A binder for the Rap1a/Tai family immunity protein of Gammaproteobacteria had to meet several kinds of chemistry at once. The site combined a glycine-rich helix, aromatic rings, acidic side chains and loops with backbone groups available for hydrogen bonding. Covering such a surface means displacing water and compensating the polar groups that lose it.

The target sequence was: MITCSASATFTSGNDLKSYMDENEKGGTFLGGVYSGYVIGVHDAFDSVLFCTPENVTAGQVTAVISKYMKANPELWNQPADAIIVEALKKAFPCKKF

The starting design, a 63-residue minibinder, was: MSEYRKIAREMAEIARELLEEAKEYAKENGGDLDSEEGIELAKIAGYLESLKEAIELMEEEEQ

Computed backbone of the complex, before any changes:
Amino acid sequence: MITCSASATFTSGNDLKSYMDENEKGGTFLGGVYSGYVIGVHDAFDSVLFCTPENVTAGQVTAVISKYMKANPELWNQPADAIIVEALKKAFPCKKF
Amino acid sequence: MSEYRKIAREMAEIARELLEEAKEYAKENGGDLDSEEGIELAKIAGYLESLKEAIELMEEEEQ
């Protein structure tokens, strides 16, 4: 049985926004955290919640998330992984359903 | 599928430790984290942090 405060470690959309701003500068540590985080969420849920075509690159995935973040500032108080999943569900829905 | 889930959990445990070590190194050393090596470390750290959070969410759901 896990009763836990581990939920206090989740990355928020506001944290992700800060990483995104650093990523747009290029050549910064926190910009690297942004790209790694986005791809990690993608890899965790691809083929489960959304279906990314084989020819889509990591850079393209990252660009999709950046566009979604900029268009939807009202979501920044939500968990970062939830924002990324919703963006990818919209961009790359699984067609078998 | 339980074998893949067990492996993923073990990797998440290792990733959690590595992420904390990477964050501590950055705090203690004040090094040039904006170098190519620092940025590659940052990508790994971000990837592992997201995987750790996904695993914690899956474990929470199993309760």

All structures and all shifts in binding described here came from computation, not from measurement. Each round applied one or more swaps to the parent, the best design up to that point.

The first round tried K43R, which came out about level in the prediction. In the binder's second helix, Lys43 had rested against the target's Gly32, whereas arginine made a hydrogen bond to the target's Ser35. Trading one contact for the other apparently brought little, and the parent kept its lysine.

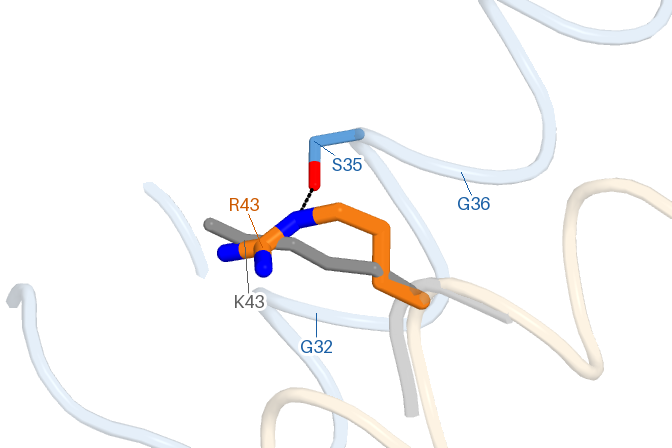
K43R is shown with the old side chain in gray, the new one in orange and target residues Gly32, Ser35 and Gly36 in blue. Here and below, any dashes link polar atoms that lie close in one sampled model; the text goes by what most predictions agree on, which may be fewer bonds.

Next, E49D with A54G left the design less likely to bind, by the model. The binder's Glu49 had leaned on the target's Tyr37, and Ala54 on the target's Phe45. The variant could not be placed reliably and was dropped. Both swaps shortened a side chain that met an aromatic ring, so lost packing was a plausible cause.

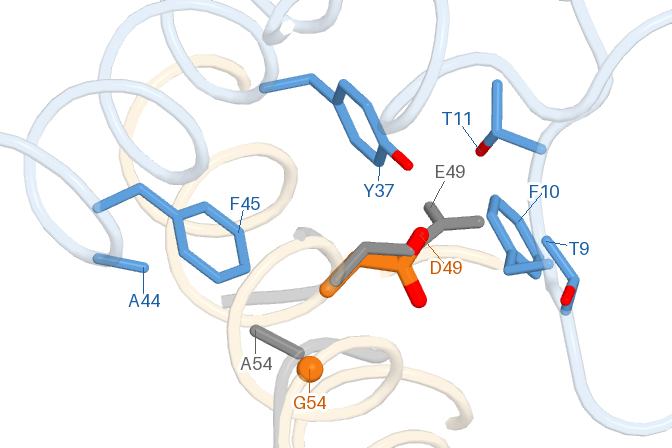
E49D and A54G appear with target residues including Phe10, Tyr37 and Phe45.

D34I, made alone, fell behind in the prediction. From the loop between the binder's helices, Asp34 had touched the target's Thr28 and hydrogen-bonded to the backbone of its Phe29. No dependable complex emerged with isoleucine, whose side chain cannot accept a hydrogen bond. This suggested that the aspartate, which stayed, helped anchor the loop.

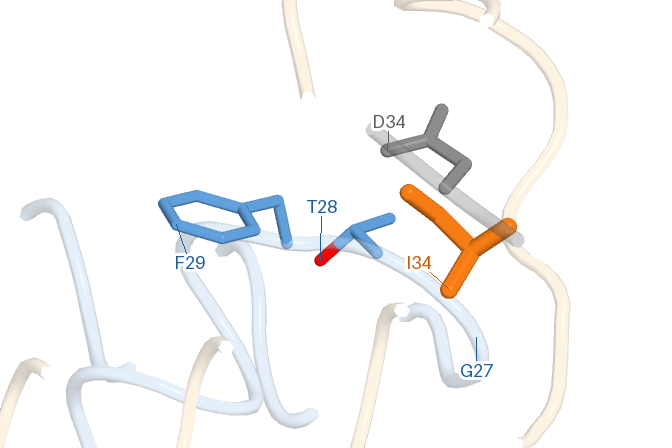
D34I is drawn beside the target's Gly27, Thr28 and Phe29.

The fourth round combined D34N, A42R, G46V and Y47L, and it came out behind in the prediction. In the parent, Ala42 and Gly46 lay close to the target's helix around Val33, while Tyr47 hydrogen-bonded to the target's Asp43. Arginine and valine may have crowded that approach, and leucine lacked the tyrosine hydroxyl. With the loop aspartate also altered and the geometry uncertain, the set was discarded without any one swap taking the blame.

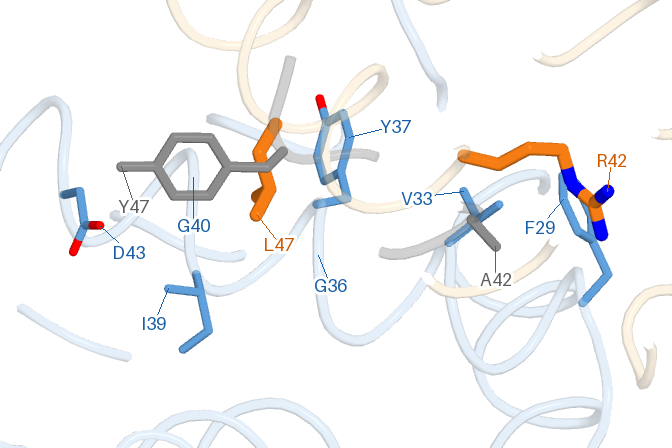
Y47L and A42R are laid onto the parent's pose near target residues Phe29, Val33, Gly36 and Asp43.

S50G made the design more likely to bind, by the model, and gave a new parent. Ser50, in the second helix, had pressed on the target's Tyr37 and Gly40 and hydrogen-bonded to its Val41 backbone. Glycine only grazed these residues, but its neighbours gained: the binder's Gly46 formed a backbone-to-backbone hydrogen bond with Tyr37, and Leu51 settled against the target's Gly40 and Ala44. Removing the side chain probably let the helices sit closer, which outweighed the lost bond.

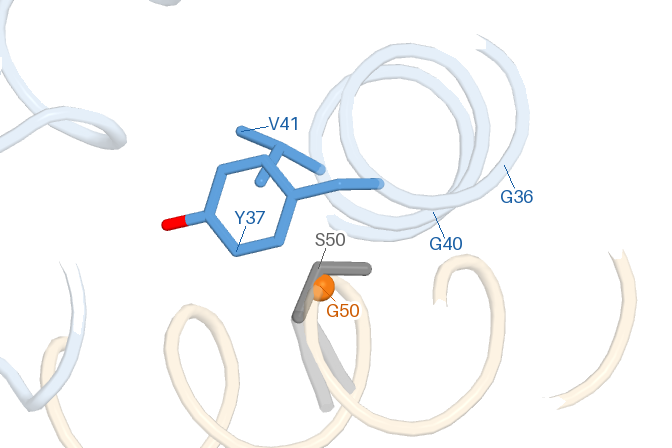
S50G is shown with the target's Gly36, Tyr37, Gly40 and Val41.

Together, A22I, G46T, Y47H and G50M came out far behind in the prediction and were not kept. The binder's Ala22 had touched the target's Phe29, while Gly46, Tyr47 and Gly50 lined the target's helix. The variant had no trustworthy placement. Threonine and methionine in place of glycines could have wedged the helices apart, although the other swaps may have contributed.

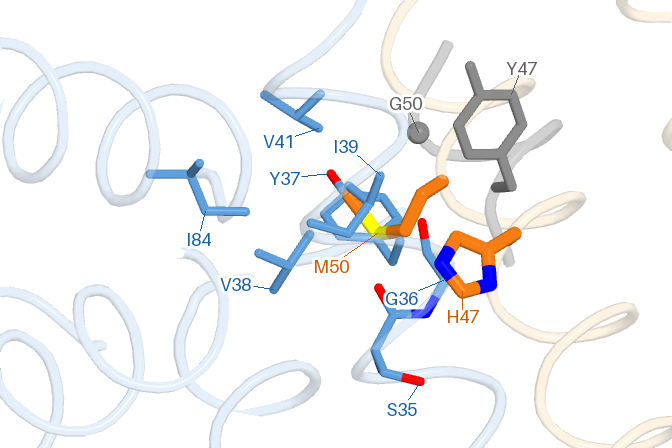
Y47H and G50M are superimposed on the parent's pose beside target residues including Gly36, Tyr37, Ile39 and Val41.

With Y47L, E49D, A54V and L57F, the seventh round produced a design far less likely to bind, by the model. Leucine removed the hydroxyl that Tyr47 offered the target's Asp43, and aspartate shortened the reach toward its Tyr37. The other swaps enlarged binder residues already touching the target's Phe45. No reliable structure was available to distinguish lost contacts from crowding, and the parent stood.

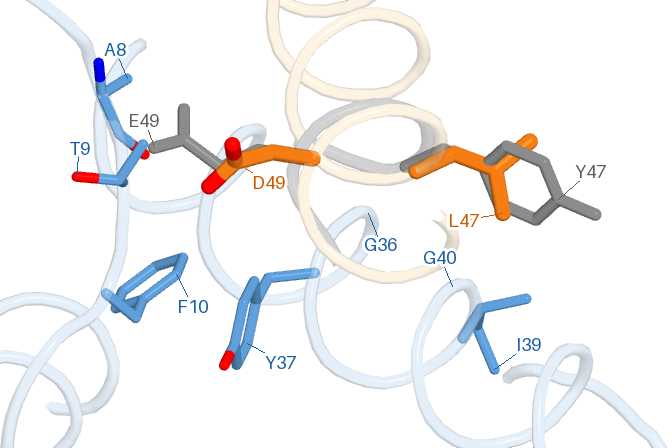
Y47L and E49D appear among target residues including Phe10, Gly36, Tyr37 and Ile39.

The pair E49I and E53D came out ahead in the prediction and was carried forward. The binder's Ile49 kept the contact with the target's Tyr37 and added its Phe10, giving both rings a nonpolar partner. Asp53 retained the glutamate's hydrogen bond to Tyr37, lost its contacts with the target's Phe10 and Thr11, and remained near the like-charged Asp81. Better hydrophobic packing was a reasonable explanation, but the swaps were not tested separately.

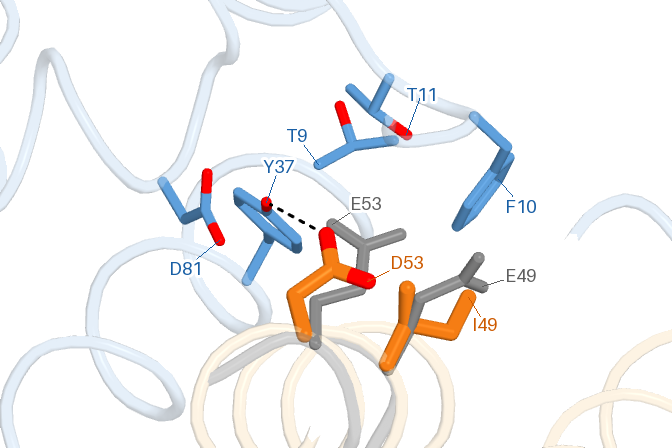
E53D and E49I are drawn with the target's Phe10, Thr11, Tyr37 and Asp81.

R16E, G38S, Y47R and M58L together left the prediction essentially unchanged. The binder's Glu16 found the target's Ala8 backbone, Ser38 met its Phe29, and Leu58 touched its Phe45 as methionine had. Arg47 preserved the backbone bond to the target's Gly36 and replaced the hydrogen bond to Asp43 with a salt bridge. Gains may have been offset by the cost of stripping water from charges, and none of these swaps was adopted.

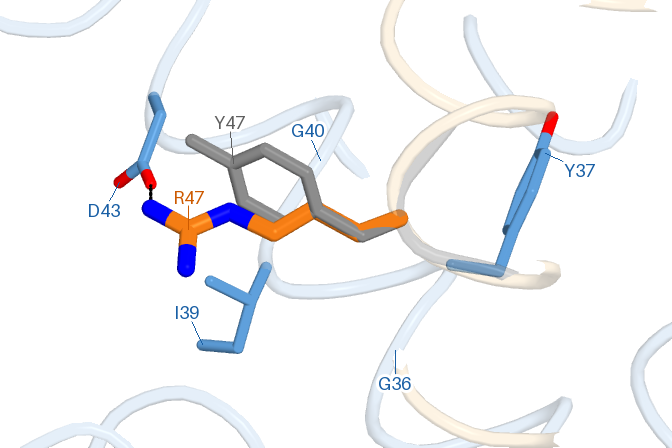
Y47R is shown beside target residues including Gly36, Ile39 and Asp43.

In the tenth round, L33I, G38A, A42G and E56L yielded a design more likely to bind, by the model, and it became the parent. Ile33 and Ala38 met the target's Phe29 much as their predecessors had, while Gly42 only brushed the surface that alanine had covered. Leu56 reached the target's Ala8 and Phe10, where glutamate had made no lasting contact.

Nearby, the binder's Lys52 gained a hydrogen bond to the target's Thr9 backbone. Asp53 picked up the target's Phe10 and Thr11 backbone, and its charge no longer sat close to that of Asp81. A better fit along this target loop may have explained the gain, which belonged to the swaps as a group.

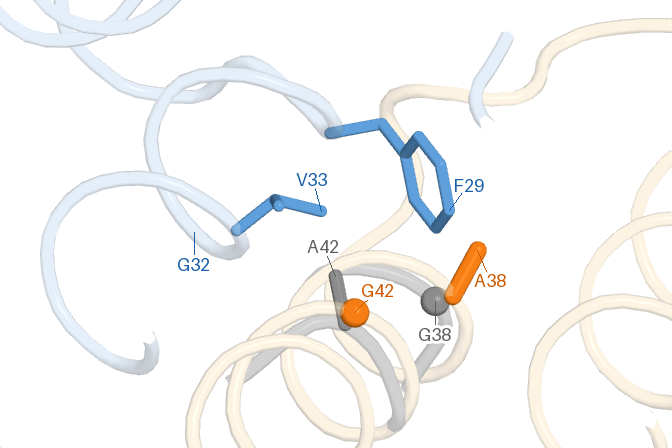
A42G and G38A appear with the target's Phe29, Gly32 and Val33.

On its own, E61M moved ahead in the prediction and was retained. Glu61, near the end of the binder's second helix, had lacked a consistent partner, whereas methionine lay against the target's Leu49. A flexible, nonpolar side chain seemed to suit this edge of the site better than a carboxylate.

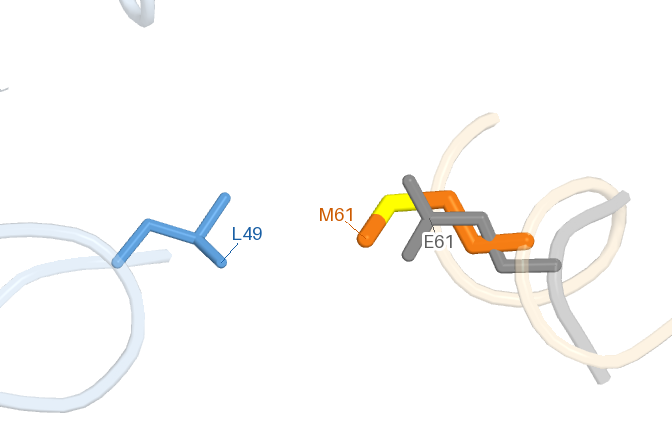
E61M is drawn next to the target's Leu49.

Combining G50I with D53N made binding far less likely, by the model, and the parent was kept. Isoleucine put a branched side chain where the binder's Gly50 had skimmed the target's helix. Asparagine altered a group that had hydrogen-bonded to the target's Thr11 and Tyr37. Crowding at position 50 would agree with the serine and methionine results, but the variant found no convincing arrangement and either swap could have mattered.

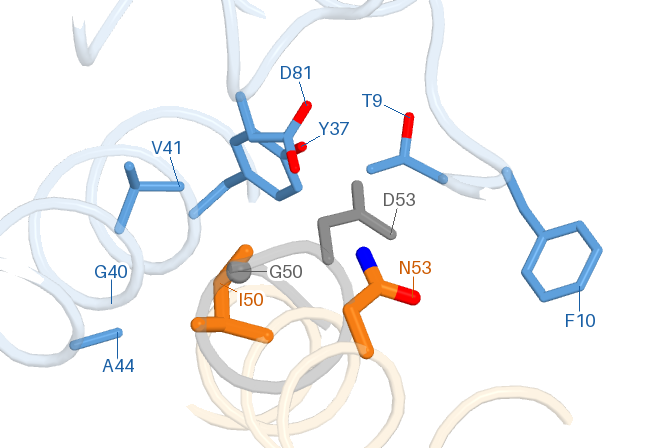
D53N and G50I are shown among target residues including Tyr37, Gly40, Val41 and Asp81.

R16Q and E37P came out ahead in the prediction, and both passed into the parent. In the binder's first helix, Arg16 had only grazed the target's Cys4 and Ala6, while glutamine hydrogen-bonded to the Ala6 backbone. Position 37 made no persistent contact before or after. Proline can favor the start of a helix, but the contacts did not reveal whether it helped here.

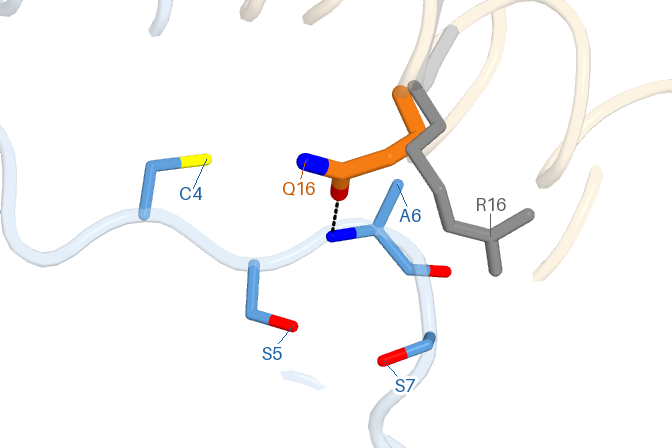
R16Q appears beside the target's Cys4, Ser5, Ala6 and Ser7.

The reversion I33L was about as likely to bind as its parent, by the model. Either side chain in this binder loop rested on the target's Phe29, although the binder's Asp53 lost its contact with Phe10 in the variant. The position seemed indifferent to branching, and isoleucine remained.

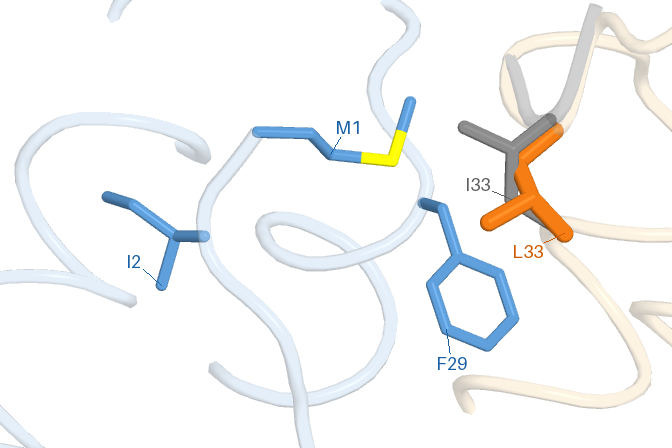
I33L is drawn with the target's Met1, Ile2 and Phe29.

The fifteenth round, L19R with D53Q, landed far behind in the prediction and was set aside. The binder's Leu19 had nestled against the target's Cys4 and Phe29, whereas arginine made only glancing contact. Gln53 still touched the target's Asp81 but lost the hydrogen bonds to Thr11 and Tyr37 and the aromatic packing. The binder's Gln16, Ile49 and Lys52 also lost contacts with the target's N-terminal loop, suggesting that the disturbance spread beyond the swapped positions.

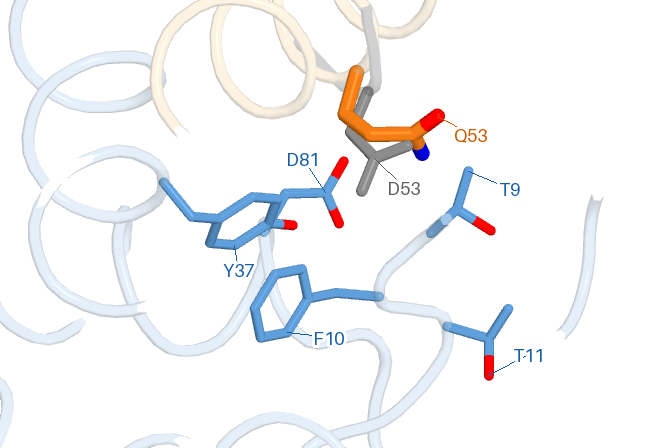
D53Q is shown with the target's Thr9, Phe10, Thr11, Tyr37 and Asp81.

L57K finished roughly even in the prediction, so leucine stayed. Both side chains, late in the binder's second helix, lay against the target's Phe45. Lysine's methylene groups could presumably stand in for leucine while its charge remained in water.

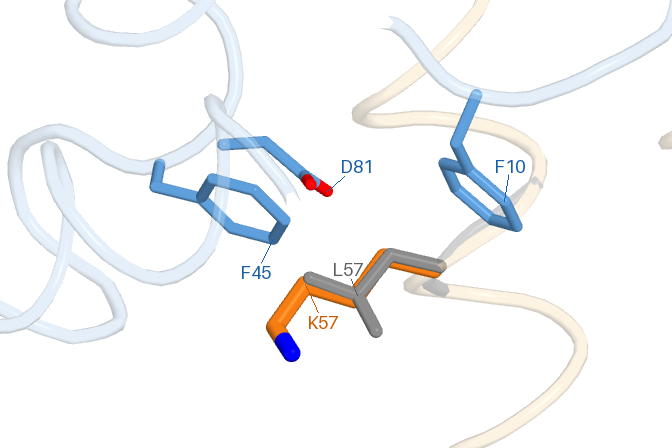
L57K appears with the target's Phe10, Phe45 and Asp81.

Pairing L19I with G42A made binding neither clearly more nor less likely, by the model. The binder's Ile19 kept the target's Phe29 but lost Cys4, while Ala42 regained fuller contact with Phe29 and Gly32. The effects may have been small or may have cancelled, and the parent was unchanged.

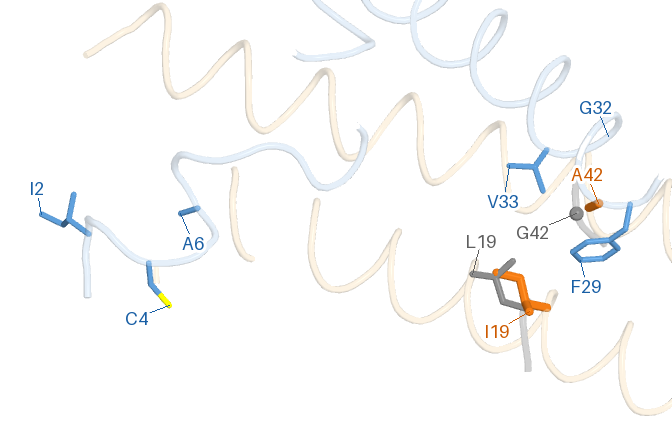
L19I and G42A are drawn near target residues including Cys4, Phe29 and Gly32.

The best design overall came from the thirteenth round and stood far ahead of the start in the prediction. It carried R16Q, L33I, E37P, G38A, A42G, E49I, S50G, E53D, E56L and E61M, and its interface was modelled with confidence.

Its sequence was: MSEYRKIAREMAEIAQELLEEAKEYAKENGGDIDSEPAIELGKIAGYLIGLKDAILLMEEMEQ

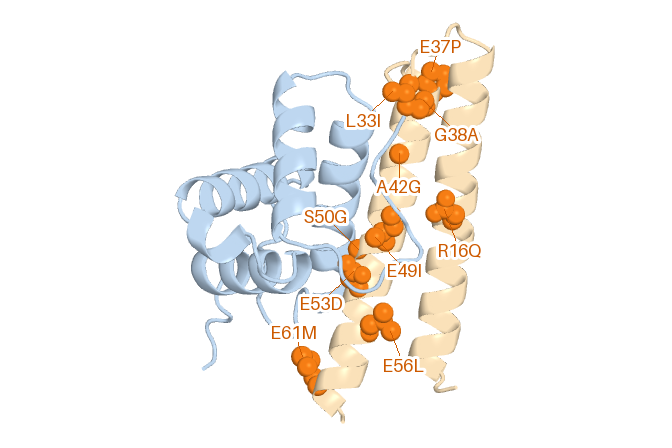
The whole final complex is shown with the target in pale blue, the binder in pale orange and the side chains that differ from the start as orange spheres.

The predictions favored a binder helix lying close against the target's glycine-rich helix, with glycine at binder positions 46 and 50 and glycine or alanine at 42. Of these, only position 50 was tested alone. Around that smooth face they favored nonpolar packing: binder residues 19, 22 and 33 on the target's Phe29, Ile49 on its Tyr37, Leu56 on its Phe10, and residues 54, 57 and 58 on its Phe45, with lysine tolerated at 57. Methionine was preferred to glutamate at 61, though its contact did not persist in the final model.

The favored polar contacts ran from the binder's Asp34, Gln16 and Lys52 to target loop backbone, from Asp53 to the target's Thr11 and Tyr37, and from Tyr47, or possibly arginine there, to the target's Asp43. The predictions argued against replacing Asp34 with a nonpolar residue. On the less certain evidence of combined swaps, they also disfavored bulk at 42, 46 or 50, leucine at 47, aspartate at 49, arginine at 19 and an amide in place of the carboxylate at 53.